User: The target is a DUF2262 domain-containing protein.

Target sequence: MKITKEKLDKDLDIEGSYKIIVTLNTKKIDLRLDPDDATIEETIVLANKLLENFEFYEKKAKDAIVRDFLDNYNENWADEKNGHPQLEEQGFRNNLELNGINFLSKDSIDVFYNENGMFGNHSLIAQSFDGENFDDSTMYG

Starting minibinder: MKLLDLENYEEFNGKEVESKKGTKYKAWVYKPSKDSKKYRVFLENVETGEFSSIGLAKARELFK

Backbone model:
């Protein structure tokens, strides 16, 4: 899918922010575009770059989440009595469900994952500040 | 609003806040370094469940 400015909806509460629902792998995903210090056209370029190469970007995003959170899960959150066993890497990945993607400026991407209760229903975010690599990550919830 | 106070933002993470237009969010402030370009406020709209991430300046405009 290719995003154009005409397909974007304005956020009625957050001025200057745009949103659109796209289908990725048969699933409807919320995207948000916030040009910040760039133009909306530059943010659209960033979004379309990711969408055209989605499998490549999602692998990198999930790699970042695994890198930063798998050991923490096994050490601090795993609880076999409540259905949250110790996990190998692939099991951890299988619990990650794409929820949304925010594009900011010309080079910032936040990829939001639901975590299937591994962390008590937190959100996990893979973050890029160069539009290509996800060197940072955050948990919130 | 204390949510946007860089020294005290942790007290308000996960709490419900209201925008100047009356929209209710759960908010978290993320600051992975003291680099202000990486400052993020994460929002979950309470009614819709929609997630957002916004920078400091936009957060200040959104919340009085």
């Amino acid at each position: 899918m290719k995003i154009t400015k005409e397909k974007l909806d304005k956020d009625l509460d957050i001025e200057g922010s745009y949103k659109i629902i796209v289908t990725l792998n048969t699933k409807k995903i919320d995207l948000r575009l916030d040009p910040d210090d760039a133009t909306i056209e530059e943010t659209i370029v960033l979004a379309n770059k990711l969408l055209e190469n989605f499998e490549f970007y999602e692998k990198k995003a999930k790699d970042a989440i695994v890198r930063d959170f798998l050991d923490n899960y096994n050490e601090n959150w795993a609880d076999e009595k409540n259905g949250h066993p110790q996990l190998e890497e692939q099991g951890f990945r299988n619990n990650l469900e794409l929820n949304g993607i925010n594009f900011l400026s010309k080079d910032s991407i936040d990829v939001f994952y639901n975590e299937n209760g591994m962390f008590g229903n937190h959100s996990l975010i893979a973050q890029s500040f160069d539009g290509e690599n996800f060197d940072d990550s955050t948990m919130y919830g | 609003m204390k949510l946007l106070d860089l020294e005290n933002y942790e007290e308000f993470n996960g709490k419900e806040v209201e925008s100047k237009k009356g929209t209710k969010y759960k908010a978290w402030v993320y600051k992975p370094s003291k680099d202000s370009k990486k400052y993020r406020v994460f929002l979950e709209n309470v009614e819709t469940g929609e997630f957002s991430s916004i920078g400091l300046a936009k957060a200040r405009e959104l919340f009085k």

All structures and binding outcomes discussed here are computed predictions, not laboratory measurements.

Does the binder mutation I54V sacrifice binding strength?

Model: No, predicted strength is preserved. On the binder's fourth strand, either side chain only grazes target I14, D34 and L104, so trimming a methyl group probably costs little direct packing. The starting design remains the parent sequence.

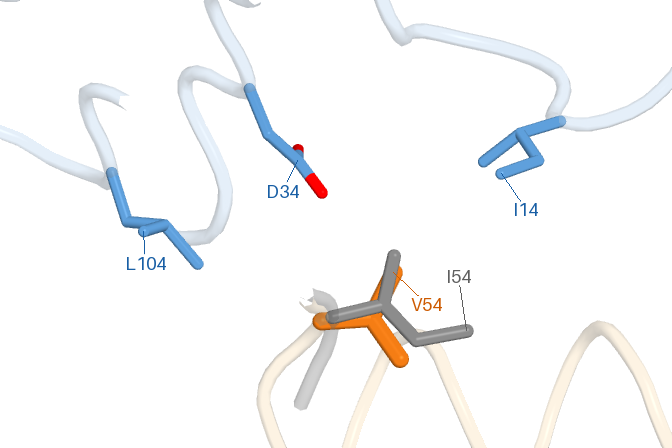
I54V beside target I14, D34 and L104, with the old side chain gray, the new one orange and target residues blue. Throughout, dashed lines are the polar contacts of just the one model drawn; the description keeps to bonds found in a majority of the models.

User: Is F42E with K58S a candidate I'd regret ordering?

Model: Not really; predicted binding is about the same. On the third strand, E42 keeps the phenylalanine's contact with target Y140, but loses I125 and brings a negative charge near D110. In the helix, S58 replaces a salt bridge to target D34 with a hydrogen bond. New contacts from binder F51 and S53 may compensate. Neither mutation is kept.

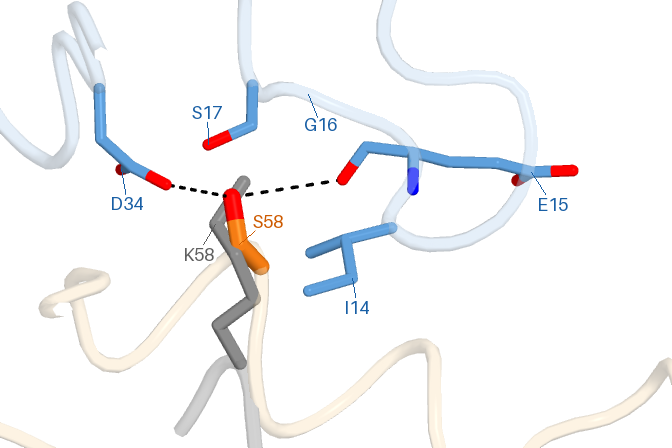
K58S with target I14, E15 and D34.

User: What do W28G and Y30L together do to complex formation?

Model: They are predicted to leave it essentially unaffected. On the second strand, W28 lies against target Y140 and G141, while Y30 hydrogen-bonds to target Q127 and T138. Their replacements only skim the surface, suggesting that neither ring is essential in this setting. The parent sequence stays.

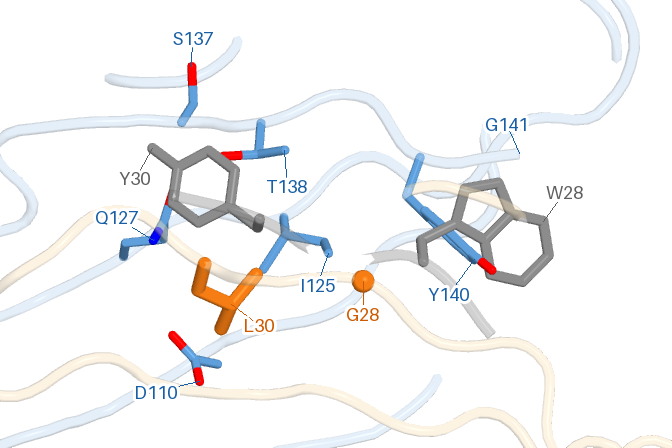
W28G and Y30L with target Q127, T138, Y140 and G141.

User: Tighter or looser binding after W28Y?

Model: Neither, really, in the prediction. Tyrosine retains the tryptophan's contact with target Y140 and gives up G141, which fits a position tolerant of smaller side chains. The mutation is not carried forward.

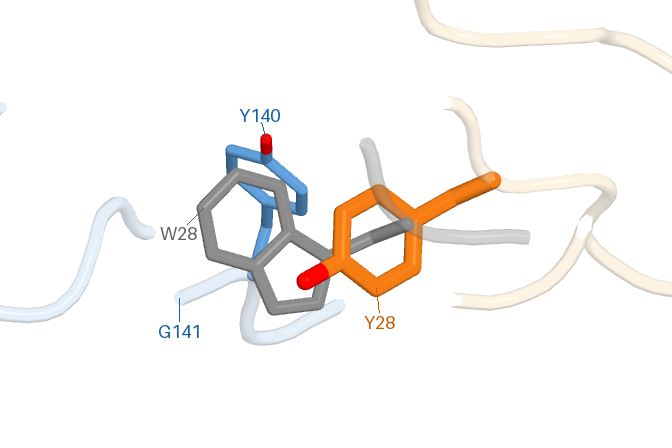
W28Y beside target Y140 and G141.

User: Can you tell me how binding shifts, if at all, with S52I and S53I?

Model: It is predicted to shift downward, so both serines stay. On the fourth strand, S52 hydrogen-bonds to target R32, and S53 to target N102 and D110. Isoleucine side chains cannot make those bonds, a plausible cause. However, this candidate cannot be placed reliably on the target, so its contacts are unknown.

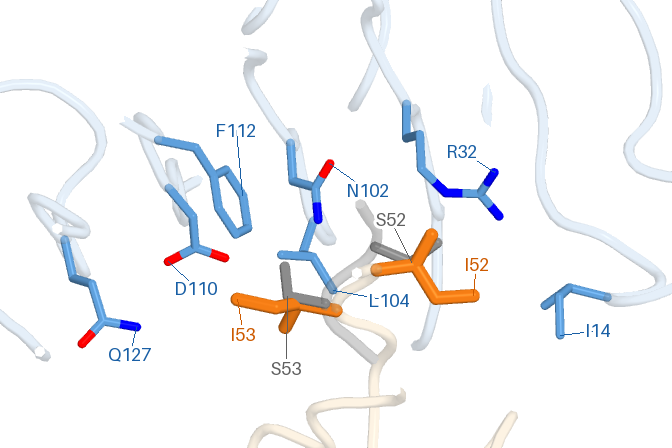
S52I and S53I with target R32, N102 and D110.

User: Is binding lower or higher after P32A and R40K?

Model: Higher, as modelled, and this candidate becomes the parent sequence. On the third strand, K40 preserves the arginine's salt bridge to target D110 and hydrogen bond to S108. Loop residue A32 brushes target F129, where proline has no steady contact. Nearby, binder K31 and K34 gain salt bridges to target D136 and D135, respectively. The loop may settle better against this acidic patch, though neither mutation can be credited alone.

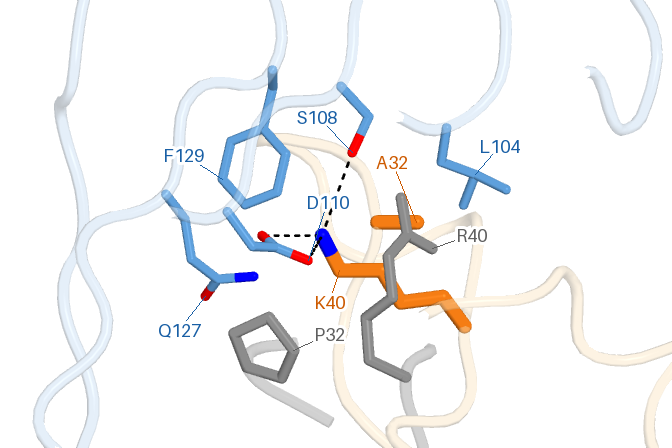
P32A and R40K with target S108, D110 and F129.

User: Do S53G and G55L sacrifice binding strength?

Model: Yes, predicted strength falls, and the pair is dropped. Glycine at 53 removes the hydroxyl that bonds to target N102 and D110, leaving a backbone bond to N102. Leucine at loop position 55 presses against target D36 and L104, which glycine hardly reaches. The added packing may not repay the lost polar bonds, or the loop may need glycine's flexibility.

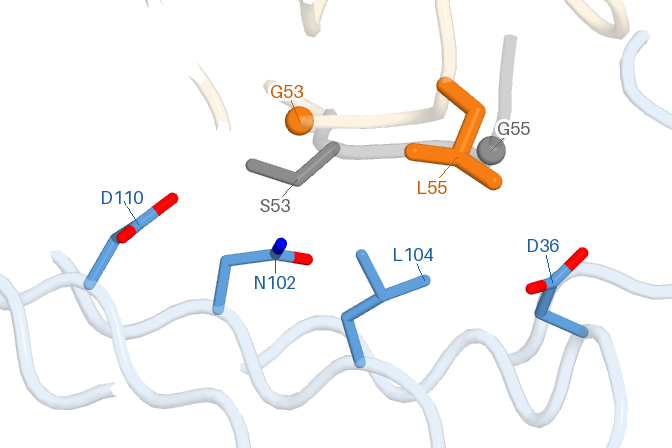
S53G and G55L with target D36, N102, L104 and D110.

User: Binding-wise, would I regret ordering K31T with I54Y?

Model: Probably; predicted binding gets far worse. Threonine at 31, on the second strand, loses the salt bridge to target D136, and binder K34 loses its bridge to target D135. Y54 makes fuller contact with target I14, S17 and D34 than isoleucine does. Lost charge pairing or the ring's bulk could be responsible, and neither mutation is kept.

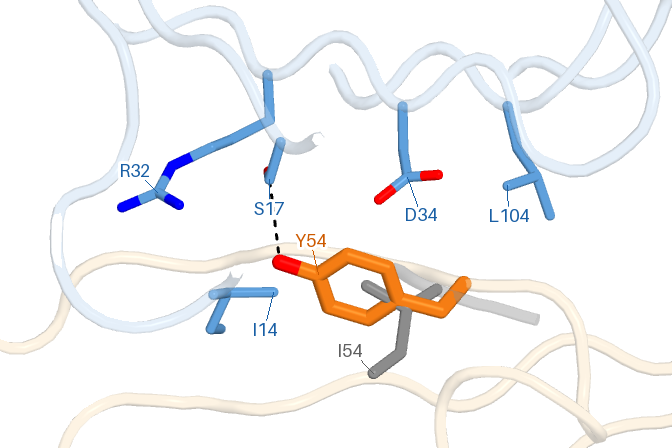
I54Y with target I14, S17 and D34.

User: Predict the effect of Y30K and K58T on complex formation.

Model: Complex formation is predicted to be favored, and both join the parent sequence. Position 30 trades tyrosine's contact with target T138 for contact with Q127 and a salt bridge to D136, placing a positive charge by that acidic loop. T58 gives up lysine's salt bridge to target D34 and its bond to the E15 backbone, but hydrogen-bonds to D34. Binder K20 also gains a salt bridge to target E15. Either mutation could contribute.

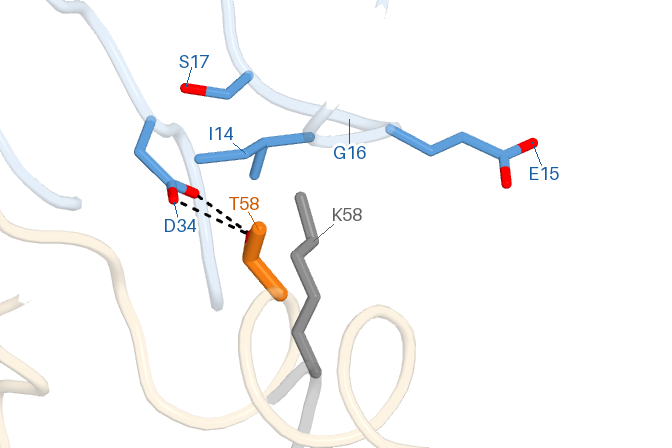
K58T with target I14, E15 and D34.

User: Tighter or looser with I54V on this parent sequence?

Model: Tighter, by prediction, so V54 is kept. Isoleucine here rests on target I14, whereas valine meets both I14 and D34. The same mutation is neutral in the starting design, so context matters. Perhaps the shorter side chain now at binder position 58 lets valine sit closer.

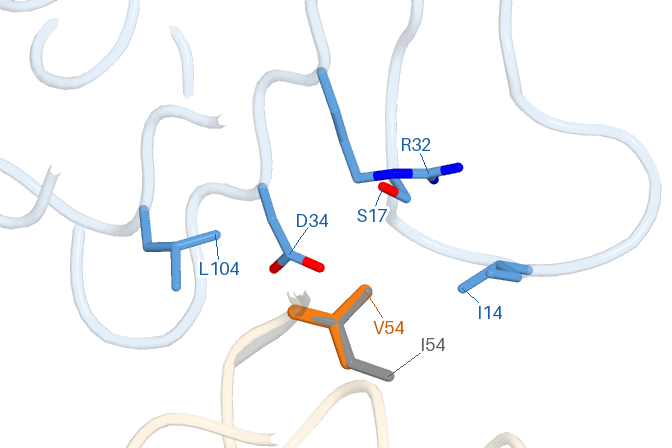
I54V with target I14, S17 and D34.

User: How does binding shift, if at all, with L56P?

Model: Downward, in the prediction, and L56 stays. Both residues, at the start of the binder's helix, make only glancing contact with target D36, so the contacts don't explain the decline. Proline's restricted backbone is one possible cause.

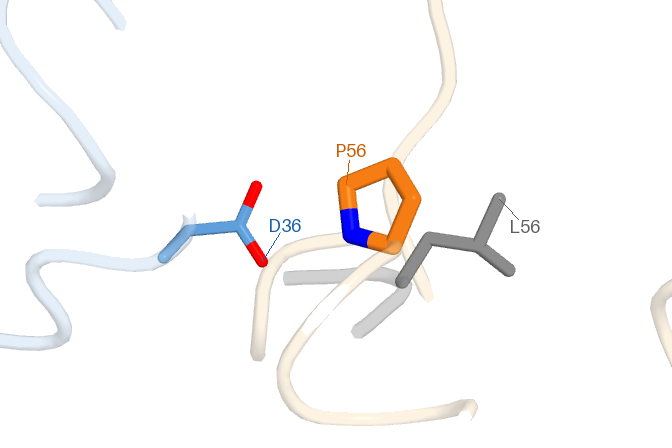
L56P beside target D36.

User: Is binding lower or higher with S52K and A57K?

Model: Predicted binding is higher, making this candidate the parent sequence. S52 has only marginal contacts at this stage, while K52 reaches target D11 for a salt bridge, despite lying near the positive R32. In the helix, K57 keeps alanine's backbone bond to target D36 and adds packing against it. Both lysines plausibly suit these acidic loops, though their effects are not separated.

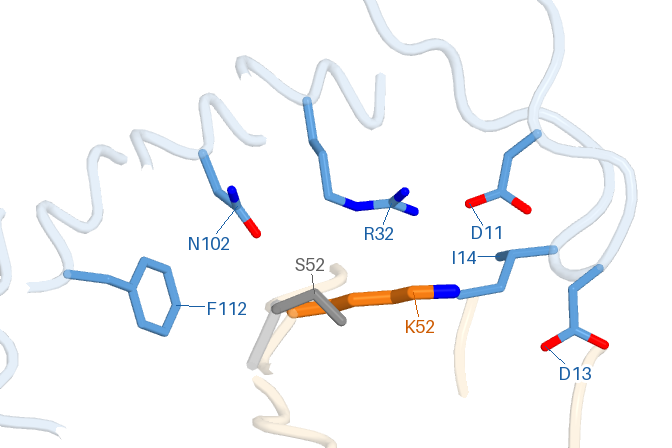
S52K with target D11, D13 and R32.

User: Does F51A give up any binding strength?

Model: Yes, it is expected to, and F51 stays. From the fourth strand, the phenylalanine ring covers target F112, S123 and Y140, while alanine reaches only Y140. This largely aromatic patch appears to reward a large hydrophobic side chain.

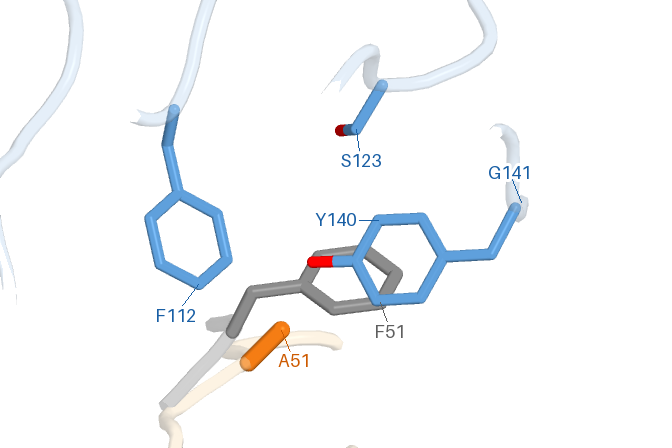
F51A with target F112, S123 and Y140.

User: Is K21M something I'd regret ordering?

Model: Probably; modelled binding is far worse, so K21 stays. Methionine still lies against target D13, but cannot donate the hydrogen bond that this loop lysine makes to the backbone of target L12. Binder V54 also loses its packing. Since the two side chains have similar reach, the charged tip is likely what matters beside this acidic loop.

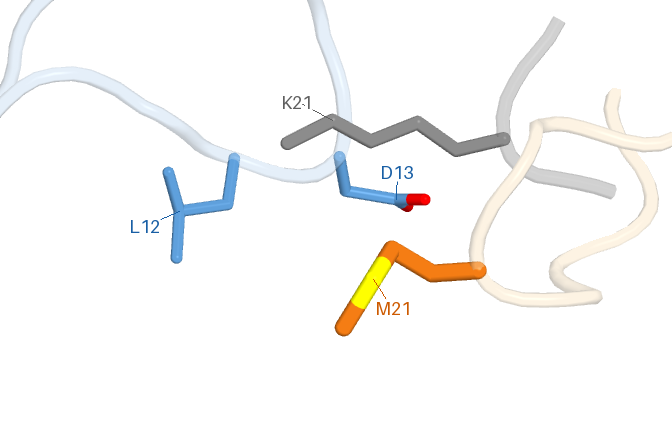
K21M beside target L12 and D13, with the old binder laid onto the new pose.

User: What outcome do you predict for complex formation with L56M?

Model: It is predicted to be disfavored, and the parent sequence is unchanged. Methionine, like leucine, scarcely reaches target D36, so the local contacts offer no explanation. Farther away, binder K30 and S33 lose contacts with target D136, which may point to an indirect effect.

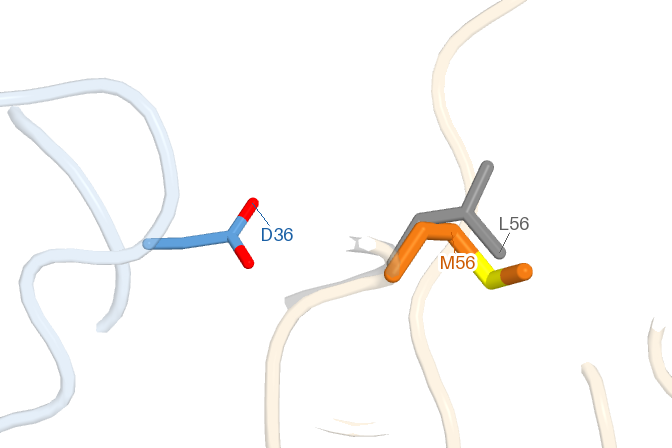
L56M beside target D36.

User: Tighter or looser after K30M with K38R?

Model: Far looser, as computed, and neither is kept. M30 meets target Y140, abandoning the lysine's salt bridge to D136 and its contacts with Q127 and F129. In the binder's loop, R38 keeps the bridge to target D107 and adds one to D37, but loses the packing and backbone bond at F129. A weaker hold around target F129 and D136 may outweigh the new bridge.

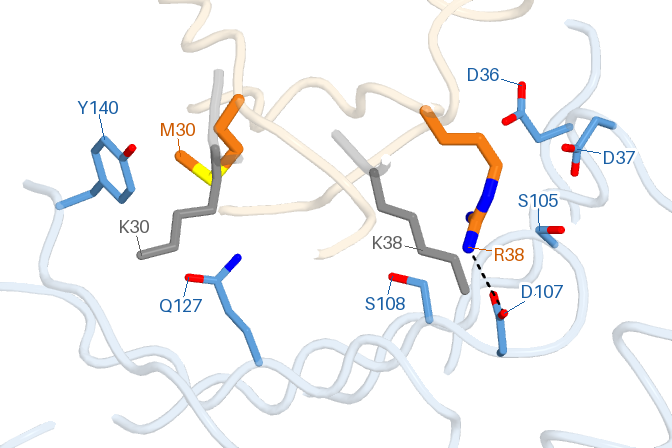
K30M and K38R with target D37, D107, Q127 and Y140.

User: Could you tell me whether binding shifts with K30H?

Model: The predicted shift is downward, so K30 stays. Histidine hydrogen-bonds to target Q127 and Y140 but lacks lysine's salt bridge to D136. Binder K31 picks up a bridge to that aspartate, while binder A32 and S33 lose contacts. This single mutation suggests that lysine at 30 helps seat the neighboring loop as well as supplying charge.

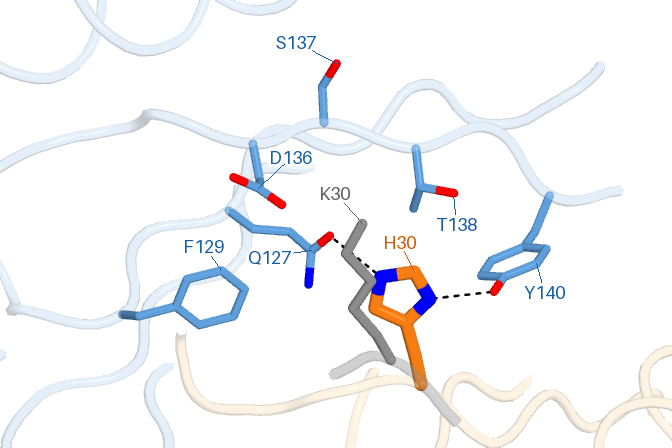
K30H with target Q127, F129, D136 and Y140.

User: Is binding lower or higher after G55L and T58K?

Model: Much lower, in the prediction, and the pair is dropped. L55 contacts target D36 and L104 but loses glycine's backbone bond to D34. K58 reaches target I14 and the E15 backbone, at the cost of threonine's hydrogen bonds to D34 and D36. Both candidates containing G55L fare worse, which casts suspicion on it, although it never appears alone.

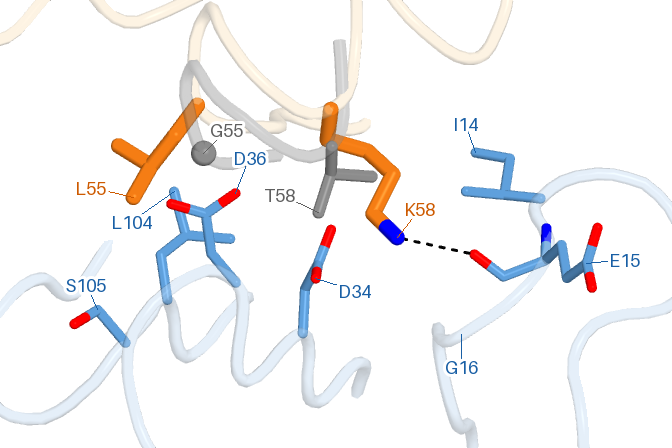
G55L and T58K with target I14, E15, D34, D36 and L104.

User: Which design is best overall, and what does this target want from a binder?

Model: The best carries Y30K, P32A, R40K, S52K, I54V, A57K and K58T. It is predicted to bind far better than the starting design, with a confidently modelled interface.

Final sequence: MKLLDLENYEEFNGKEVESKKGTKYKAWVKKASKDSKKYKVFLENVETGEFKSVGLKTARELFK

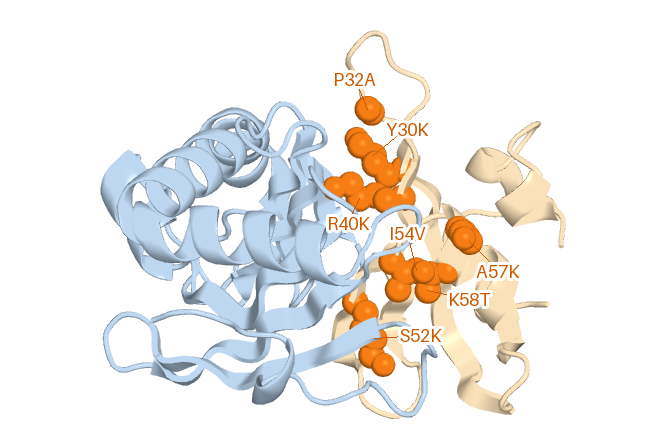
The final complex, with the target pale blue, the binder pale orange and side chains that differ from the start as orange spheres.

The predictions favor lysines placed against the target's acidic residues. Binder K21 sits by target D13, and binder K30, K38, K40 and K52 pair with target D136, D107, D110 and D11, respectively. Single mutations support K21 and K30; evidence for the others comes from paired mutations and contacts.

They also favor a large aromatic side chain at binder position 51, over target F112 and Y140, followed by compact residues: serine at 53 to bond with target N102 and D110, valine at 54 against target I14 and D34, and glycine at 55 and threonine at 58 to hydrogen-bond around target D34 and D36. Binder position 28 looks tolerant, at least in the starting design.

The predictions argue against removing the charge at binder position 21 or 30, shrinking F51, or replacing L56 with proline or methionine. More tentatively, they discourage losing the hydroxyl at 53 or adding bulk at 54 and 55, even where a larger side chain touches more of the target.